# Interface Chemistry of a Nanobody on a ZAD Domain

An exposed tryptophan is the most distinctive feature of this binding site. It lies on a helical surface of a ZAD domain-containing protein from the butterfly *Leptidea sinapis*, and the chain shown may be only one domain of that protein. The binder is a nanobody, and both chains are numbered sequentially.

Target: MNEGLNHKCRACLALDKEMISFDEKVILIFNDLTNLEVKSNDGLPQHVCKSCWDIIELFIQFRERCMSVNWSLRNNLKNLENIFLASGVNSKN

Starting nanobody, the first template: QVQLQESGGGVVGPGGSLRLACAFSGRTDLIDVIAWFRQTPGEERDFVAAIDWKDGSTSYGDFVEGRFTITRDNAKNTVNLQMNFLKPEDTADYYCAAILLVGGRLRYYYWGQGTQVTVSS

A model of the two together, with the target as the first chain:
């Protein structure tokens, strides 16, 4: 009998903590972040403790910042390459 | 996963028009908002327009001021941005985003690759 597994945090196995339950959006996001194949019917815990949820929220915020920065850097690089390739109307490097 | 692909960018003269499209696929049943952003080199992204996928309500960035219109086609899973009266300052990479609202305040974004709009004088 594994009733103890269903009471544990999916991310850290902690017990006796406030839990945040998965819904379909949370499962999608969790799987995007971890590449785990969590499913609502996999027989494993469908929640994380509050502290692990706080970590997930911080990670999402960090991910969004990194994606924004990456786009800015790549746009600058792409724009410089286009200017050099256009040669005849080189307004600046 | 949710995937997005922009199309419709190009080169146009001042005062001209372009129509951008954003096609999205995957878990589209979970999308709350589709939005357009734009970015020029070295600058932060500017919000352009958004449409609530459920009720169709729209919002626009201050600089749009009636020149752009966002519309949806739920049957084709596409969102369009009609851009009229284009100005040189509208020159940018335009990105669509699918946004999931989690817990009321958390936003999780899926982004397209972008499409270039160039307004040349």
């Amino acid at each position: 009998m594994n009733e103890g597994l269903n009471h544990k945090c999916r991310a850290c196995l902690a017990l006796d903590k406030e839990m945040i339950s998965f819904d379909e959006k949370v499962i999608l996001i969790f799987n995007d972040l971890t590449n785990l194949e969590v499913k609502s019917n996999d027989g494993l815990p469908q929640h994380v403790c509050k502290s692990c949820w706080d970590i997930i929220e911080l990670f999402i915020q960090f991910r969004e910042r990194c994606m924004s920065v990456n786009w800015s850097l790549r746009n600058n690089l792409k724009n410089l390459e286009n200017i050099f390739l256009a040669s005849g109307v080189n307004s600046k490097n | 996963q949710v995937q997005l692909q922009e199309s419709g960018g190009g080169v146009v003269g001042p005062g001209g028009s372009l129509r951008l499209a954003c096609a999205f696929s995957g878990r589209t049943d979970l999308i709350d908002v589709i939005a357009w952003f734009r970015q020029t080199p070295g600058e932060e992204r500017d919000f352009v327009a958004a449409i609530d996928w459920k009720d169709g309500s729209t919002s626009y960035g201050d600089f749009v001021e009636g020149r752009f219109t966002i519309t949806r086609d739920n049957a084709k899973n596409t969102v369009n941005l009609q851009m009229n009266f284009l100005k040189p300052e509208d020159t940018a990479d335009y990105y669509c985003a699918a946004i999931l609202l989690v817990g009321g305040r958390l936003r999780y974004y899926y982004w397209g690759q972008g499409t270039q709009v160039t307004v040349s004088s």

The tryptophan is target W71, which the binder's framework residues R45, Y95 and W111 cover. A second target tryptophan, W53, meets V102 of CDR3. Around them, target I29 and I60 offer greasy surface, while K25, D32, E57, R63 and E64 offer charge. CDR1 supplies R27, which pairs with target E24, and D32, which pairs with target K25. CDR3 supplies most of the remaining contacts.

Structures and effects on binding alike are a prediction model's reasonable estimates; nothing here is measured. Each candidate is compared with the template, the best design so far.

## 1. D32E/Y109T/Y110K

Binder D32 forms a salt bridge with target K25. Y109 packs on target E64 and its backbone hydrogen-bonds to R63 and E64, while Y110 packs on and hydrogen-bonds to target D32.

The candidate is predicted to destabilize the complex severely, so the template stays. E32 keeps the K25 salt bridge, T109 keeps the backbone bonds, and K110 gains a salt bridge with target D32, yet the whole pose shifts. The loss of a large side chain beside E64 may contribute.

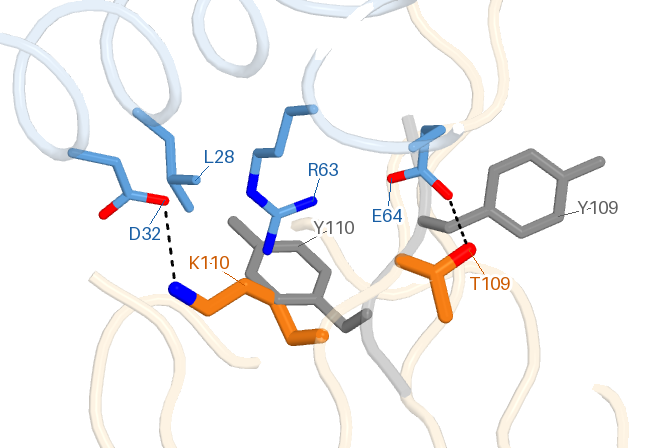
Close-up of Y109T and Y110K with target L28, D32, R63 and E64; old side chains are gray, new ones orange and target residues blue. Only one of the repeated predictions is pictured each time, with dashes for its possible hydrogen bonds; the description keeps to bonds found in a majority of the models.

## 2. D29Y/L101V/Y108N

D29 sits near target E24, a like charge. L101 hydrogen-bonds to K25 through its backbone. Y108 packs on target I29, I60 and R63 and hydrogen-bonds to D32.

The modelled interface deteriorates plainly, and the template is kept. Y29 now packs on and hydrogen-bonds to E24, and V101 keeps its backbone bond. N108, however, reaches only I29 and R63. Its small polar side chain probably replaces too little of tyrosine's aromatic surface.

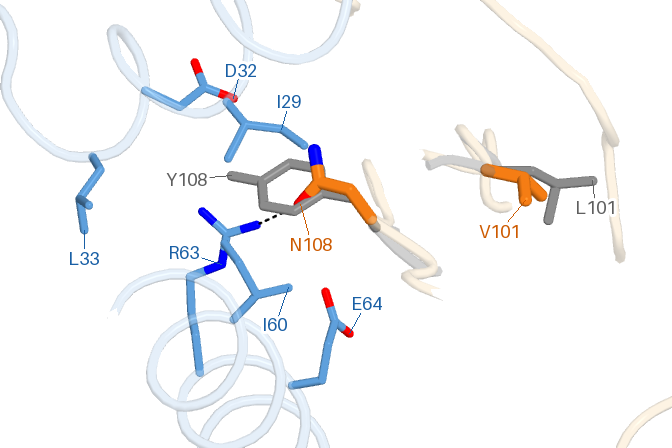
Close-up of Y108N and L101V with target I29, D32, L33, I60, R63 and E64.

## 3. R107K/Y109F/Y110R

R107 makes only slight contact with target I60 and E64. Y109 combines packing on E64 with backbone bonds to R63 and E64, and Y110 packs on and hydrogen-bonds to D32.

These swaps are predicted to be harmless together, leaving the complex about as stable as before; the template does not change. F109 still packs on E64 but loses the backbone bonds. R110 forms a salt bridge with target D32, and the unchanged R105 gains one with E57. These new charge pairs may offset the lost hydrogen bonds.

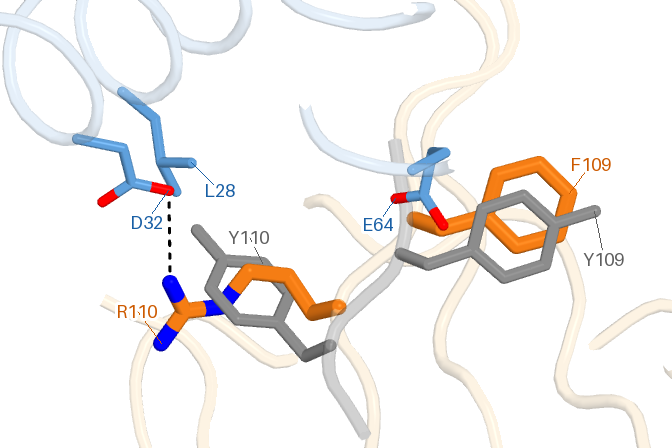
Close-up of Y109F and Y110R with target L28, D32 and E64.

## 4. L30F/Y109D

L30 packs on target E24, K25 and L28. Y109 lies against E64, with backbone bonds to R63 and E64.

The pair is predicted to be harmful, and the template stands. F30 touches the same three residues as leucine did, and D109 keeps the backbone bonds. But D109 brings a negative charge up to negative E64, and that repulsion is a likely part of the cost. Q39 also loses its hydrogen bond to N75.

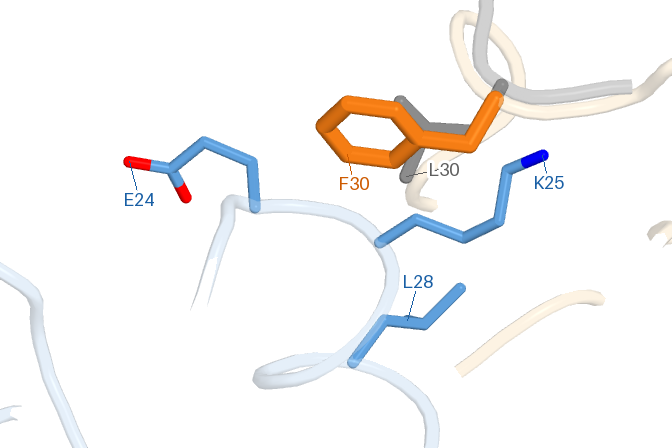
Close-up of L30F with target E24, K25 and L28.

## 5. R27T/L101D/Y108W

R27 forms a salt bridge with target E24 and packs on L28. L101 bonds to K25 through its backbone, and Y108 spans I29, I60 and R63 with a hydrogen bond to D32.

This candidate is predicted to destabilize the complex, and is not carried forward. T27 still packs on L28 but has no charge to pair with E24, which plausibly weakens the site. D101 keeps the backbone bond. W108 adds L33 to its packing but loses the bond to D32.

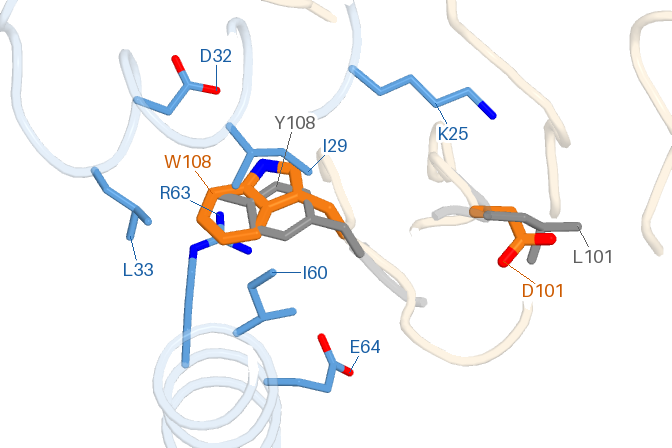
Close-up of Y108W and L101D with target K25, I29, D32, L33, I60, R63 and E64.

## 6. L30S/L106N

L30 packs on target E24, K25 and L28, and L106 packs on E57 and I60.

Predicted stability barely moves, so the template remains in place. S30 retains only K25. N106 gives up leucine's packing for hydrogen bonds to target E57 and Q61. Those polar contacts may compensate for the lost greasy ones, though the two swaps are not separated.

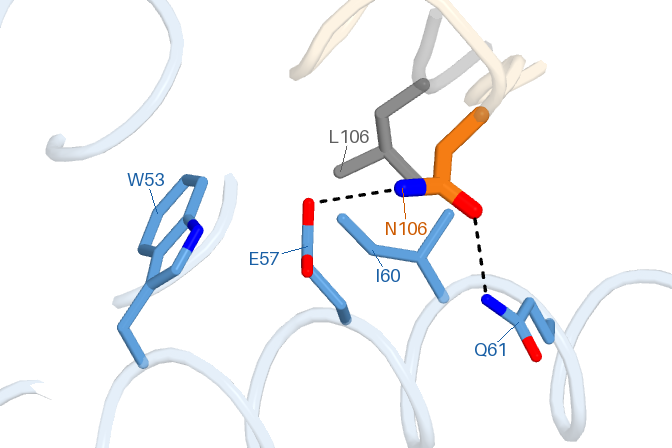
Close-up of L106N with target W53, E57, I60 and Q61.

## 7. D32Q/Y108K/Y109R

Binder D32 pairs with target K25. Y108 packs on I29, I60 and R63 and bonds to D32; Y109 packs on E64 and makes backbone bonds to R63 and E64.

The modelled interface deteriorates drastically, and the template holds. The model finds no dependable placement for this candidate, so its new contacts cannot be read. Glutamine has no charge to pair with K25, a plausible part of the loss, but no single swap can be blamed.

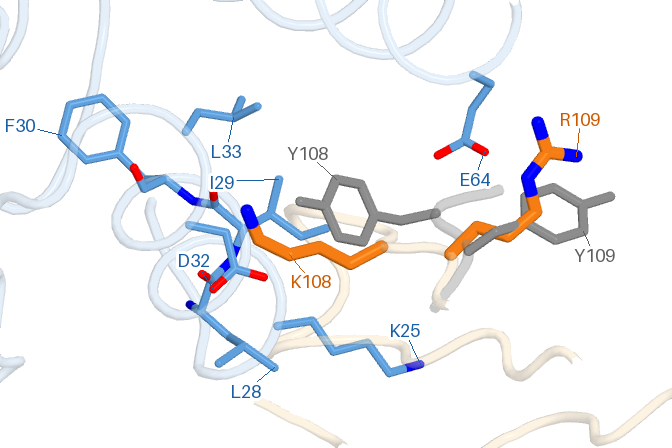
Close-up of Y109R and Y108K, laid onto the earlier design's pose, with target K25, L28, I29, F30, D32, L33 and E64.

## 8. L30H/Y108W/Y110M

L30 packs on target E24, K25 and L28. Y108 packs on I29, I60 and R63, and both Y108 and Y110 hydrogen-bond to target D32.

Together these swaps are predicted to be harmful, and the template is retained. H30 keeps only E24. W108 packs broadly, now including D32 and L33, while M110 has no lasting contact. R45 gains a salt bridge with E64, but both tyrosine hydrogen bonds to D32 are gone, which may outweigh it.

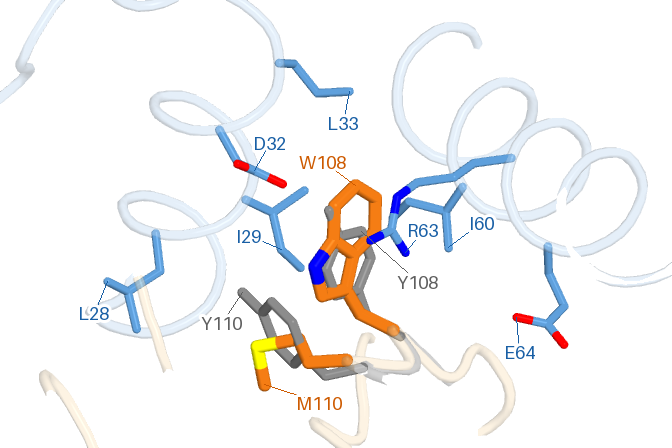
Close-up of Y108W and Y110M with target L28, I29, D32, L33, I60, R63 and E64.

## 9. Y108H/Y109W

Y108 packs on target I29, I60 and R63 and bonds to D32. Y109 packs on E64, with backbone bonds to R63 and E64.

A severe loss of stability is predicted, and the template survives. W109 preserves every listed contact of Y109. H108 keeps only I29, so its smaller ring probably leaves too much of this patch uncovered.

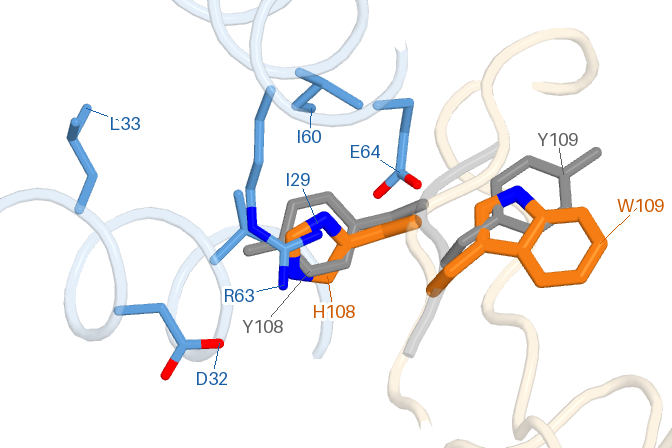
Close-up of Y108H and Y109W with target I29, D32, L33, I60, R63 and E64.

## 10. L101D/V102I

L101 contacts target K25 through a backbone hydrogen bond. V102 packs on K25 and W53.

The complex is predicted to be neither helped nor harmed, and the template carries on. D101 keeps the backbone bond. I102 stays on W53 and exchanges K25 for I29. One greasy side chain replaces another, which fits the small effect.

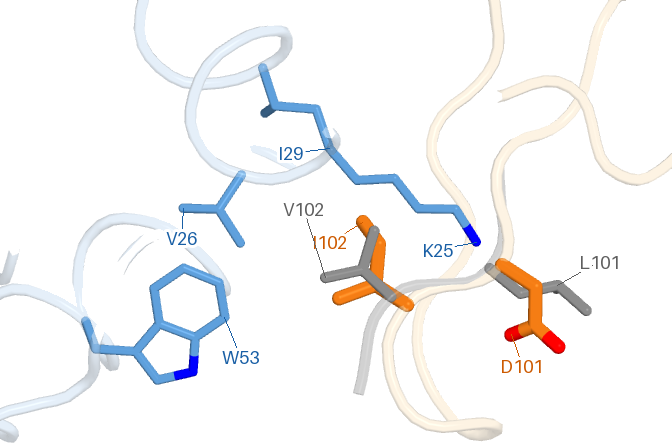
Close-up of V102I and L101D with target K25, V26, I29 and W53.

## 11. D32E/L100D

Binder D32 holds target K25 in a salt bridge, while L100 only grazes K25 and L28.

The swaps are predicted to be very harmful, and the template is unchanged. No trustworthy pose emerges, so the new contacts are unknown. Glutamate keeps the negative charge, so lost charge at position 32 cannot be the reason; the contacts leave the result unexplained.

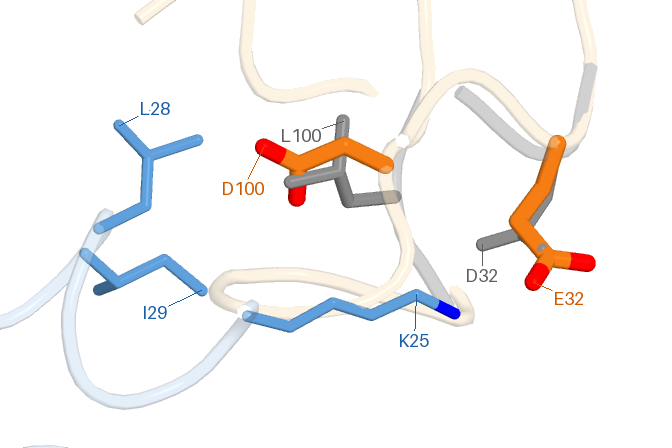
Close-up of D32E and L100D, laid onto the earlier design's pose, with target K25, L28 and I29.

## 12. Y108R/Y109L/Y110A

Three neighbouring tyrosines change. Y108 packs on target I29, I60 and R63 and bonds to D32; Y109 packs on E64 and makes backbone bonds to R63 and E64; Y110 packs on and bonds to D32.

The modelled interface deteriorates badly, and the template stays put. The prediction does not settle on a binding arrangement. Removing three aromatic, polar side chains at once is a likely cause, but their shares cannot be divided.

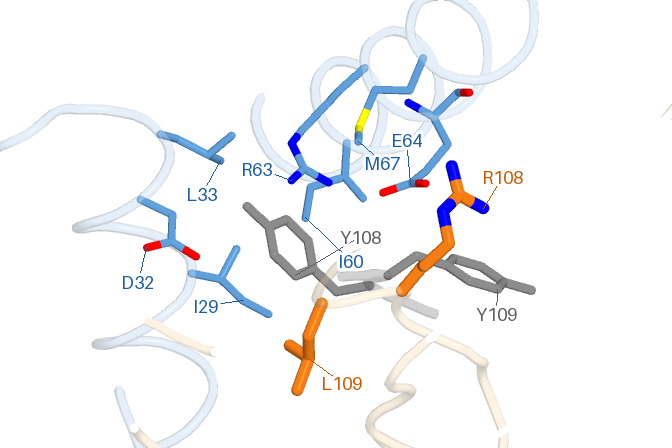
Close-up of Y108R and Y109L, laid onto the earlier design's pose, with target I29, D32, L33, I60, R63, E64 and M67.

## 13. G103M/Y109R

G103 has no lasting contact with the target. Y109 packs on E64 and makes backbone bonds to R63 and E64.

The pair is predicted to stabilize the complex, and this candidate becomes the template. M103 packs on target W53. R109 keeps the packing and backbone bonds and adds a salt bridge with E64. Greasy contact and opposite charge both plausibly help, but the gain belongs to the pair.

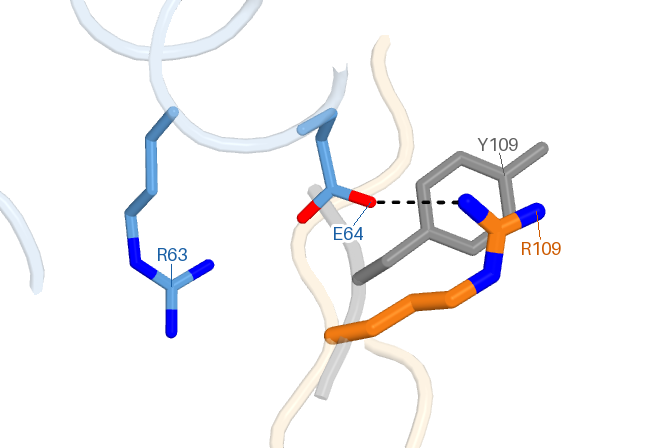
Close-up of Y109R with target R63 and E64.

## 14. D32Q/R109Q

Binder D32 pairs with target K25. R109 pairs with E64, packs on it, and has backbone bonds to R63 and E64.

A large destabilization is predicted, so the template keeps M103 and R109. The model offers no reliable pose. Neutral glutamine cannot supply either salt bridge, and losing both is the likeliest reason.

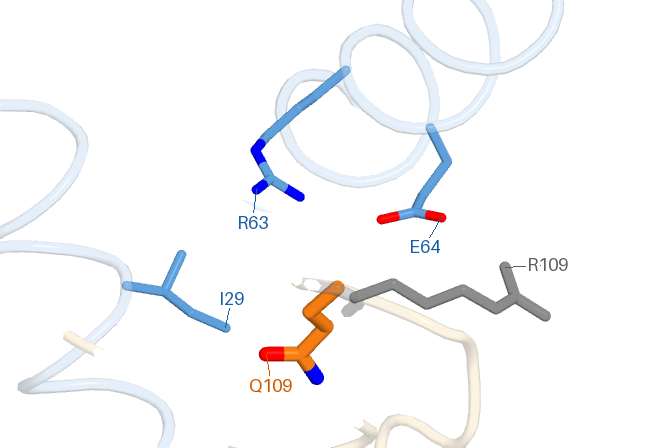
Close-up of R109Q, laid onto the earlier design's pose, with target I29, R63 and E64.

## 15. L30M/L100V/Y108L

L30 packs on target E24, K25 and L28; L100 lightly touches K25 and L28. In this template Y108 packs on I29, I60 and R63 and hydrogen-bonds to both D32 and R63.

The trio is predicted to be severely harmful, and the template persists. Its contacts cannot be assigned with confidence. Leucine at 108 is greasy but cannot form a side-chain hydrogen bond, which may matter here.

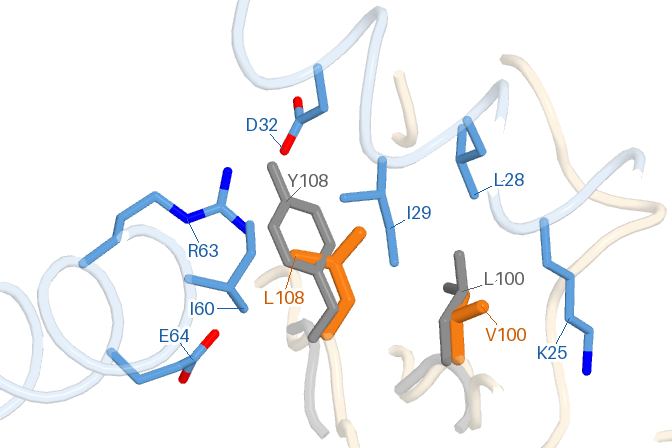
Close-up of Y108L and L100V with target K25, L28, I29, D32, I60, R63 and E64.

## 16. V102T/R105L/L106K

V102 packs on target I29, R105 forms a salt bridge with E57, and L106 packs on E57.

The modelled interface deteriorates sharply, and the template is not replaced. The binding pose is too uncertain to list new contacts. L105 cannot pair with E57, a plausible loss, though K106 could in principle offer a charge nearby; the swaps remain unresolved.

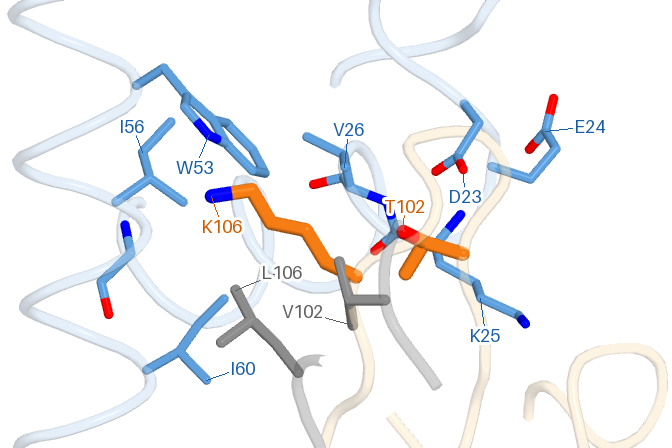
Close-up of V102T and L106K, laid onto the earlier design's pose, with target D23, E24, K25, V26, W53, I56, E57 and I60.

## 17. L106G/Y108G

L106 packs on target E57. Y108 packs on I29, I60 and R63, with hydrogen bonds to D32 and R63.

This candidate is predicted to destabilize the complex heavily, and the template endures. No credible bound pose is found. Glycine has no side chain to fill either place, so lost packing is the probable reason.

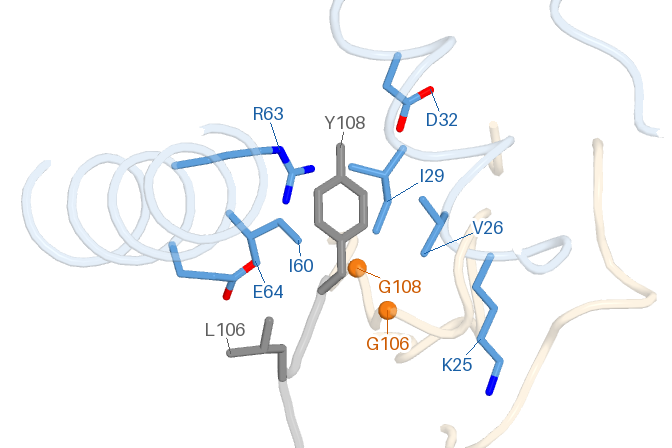
Close-up of Y108G and L106G, laid onto the earlier design's pose, with target K25, V26, I29, D32, I60, R63 and E64.

## 18. L101E/L106H/R107S

L101 bonds to target K25 through its backbone, L106 packs on E57, and R107 only skims I60 and E64.

The modelled interface improves, and the candidate becomes the new template. E101 keeps the backbone bond, and S107 keeps the faint contact. H106 hydrogen-bonds to E57 and packs on E57, I60 and Q61. The unchanged M103 now also reaches V26, I56 and E57. Histidine's mix of ring and polarity suits this mixed patch, a likely but unisolated contribution.

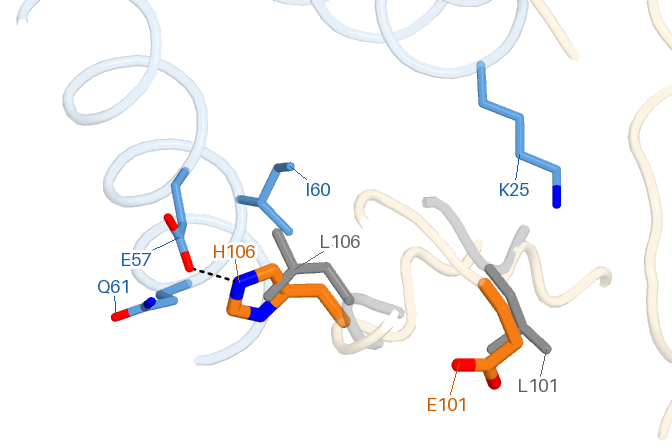
Close-up of L106H and L101E with target K25, E57, I60 and Q61.

## The best design and what the target wants

This last template is the best overall. It carries L101E, G103M, L106H, R107S and Y109R, and is predicted to bind far better than the start, with moderate confidence in its interface.

Best design: QVQLQESGGGVVGPGGSLRLACAFSGRTDLIDVIAWFRQTPGEERDFVAAIDWKDGSTSYGDFVEGRFTITRDNAKNTVNLQMNFLKPEDTADYYCAAILEVMGRHSYRYWGQGTQVTVSS

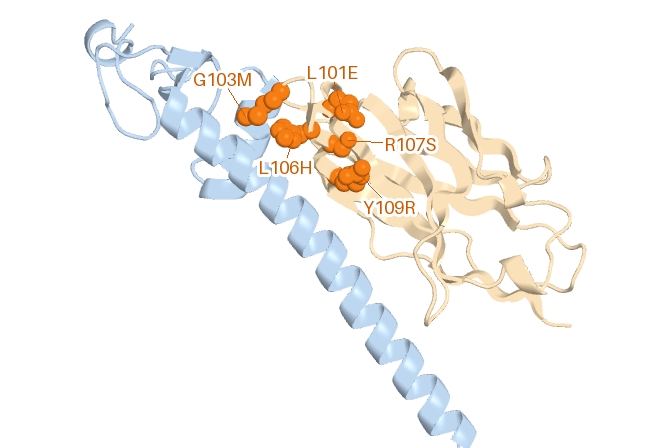
The whole complex, with the target pale blue, the binder pale orange and the side chains that differ from the start shown as orange spheres.

The predictions favor keeping tyrosine at binder position 108. It joins aromatic packing on target I29, I60 and R63 to hydrogen bonds with D32 and R63. Every replacement tried there accompanies a loss, including tryptophan, though always alongside other swaps. They also favor aspartate at 32, facing K25: glutamate and glutamine appear only in strongly weakened candidates, again never alone.

At 109, arginine suits E64 in the improved design, although it also appears in one failed combination. Aspartate there is best avoided, since it faces a like charge. At 110, tyrosine or arginine can serve D32; lysine, methionine and alanine all appear in losing candidates.

Near W53, a greasy side chain at 103 looks favorable, and valine or isoleucine is suitable at 102. At 106, histidine or asparagine can engage E57 and Q61, whereas glycine and lysine occur in poor combinations. R27 and R105 are worth keeping for their salt bridges with E24 and E57. Position 101 contacts K25 through its backbone, so its side chain appears freer to vary. Throughout, the predictions favor opposite charges, well-filled greasy patches and caution about changing several contact residues together.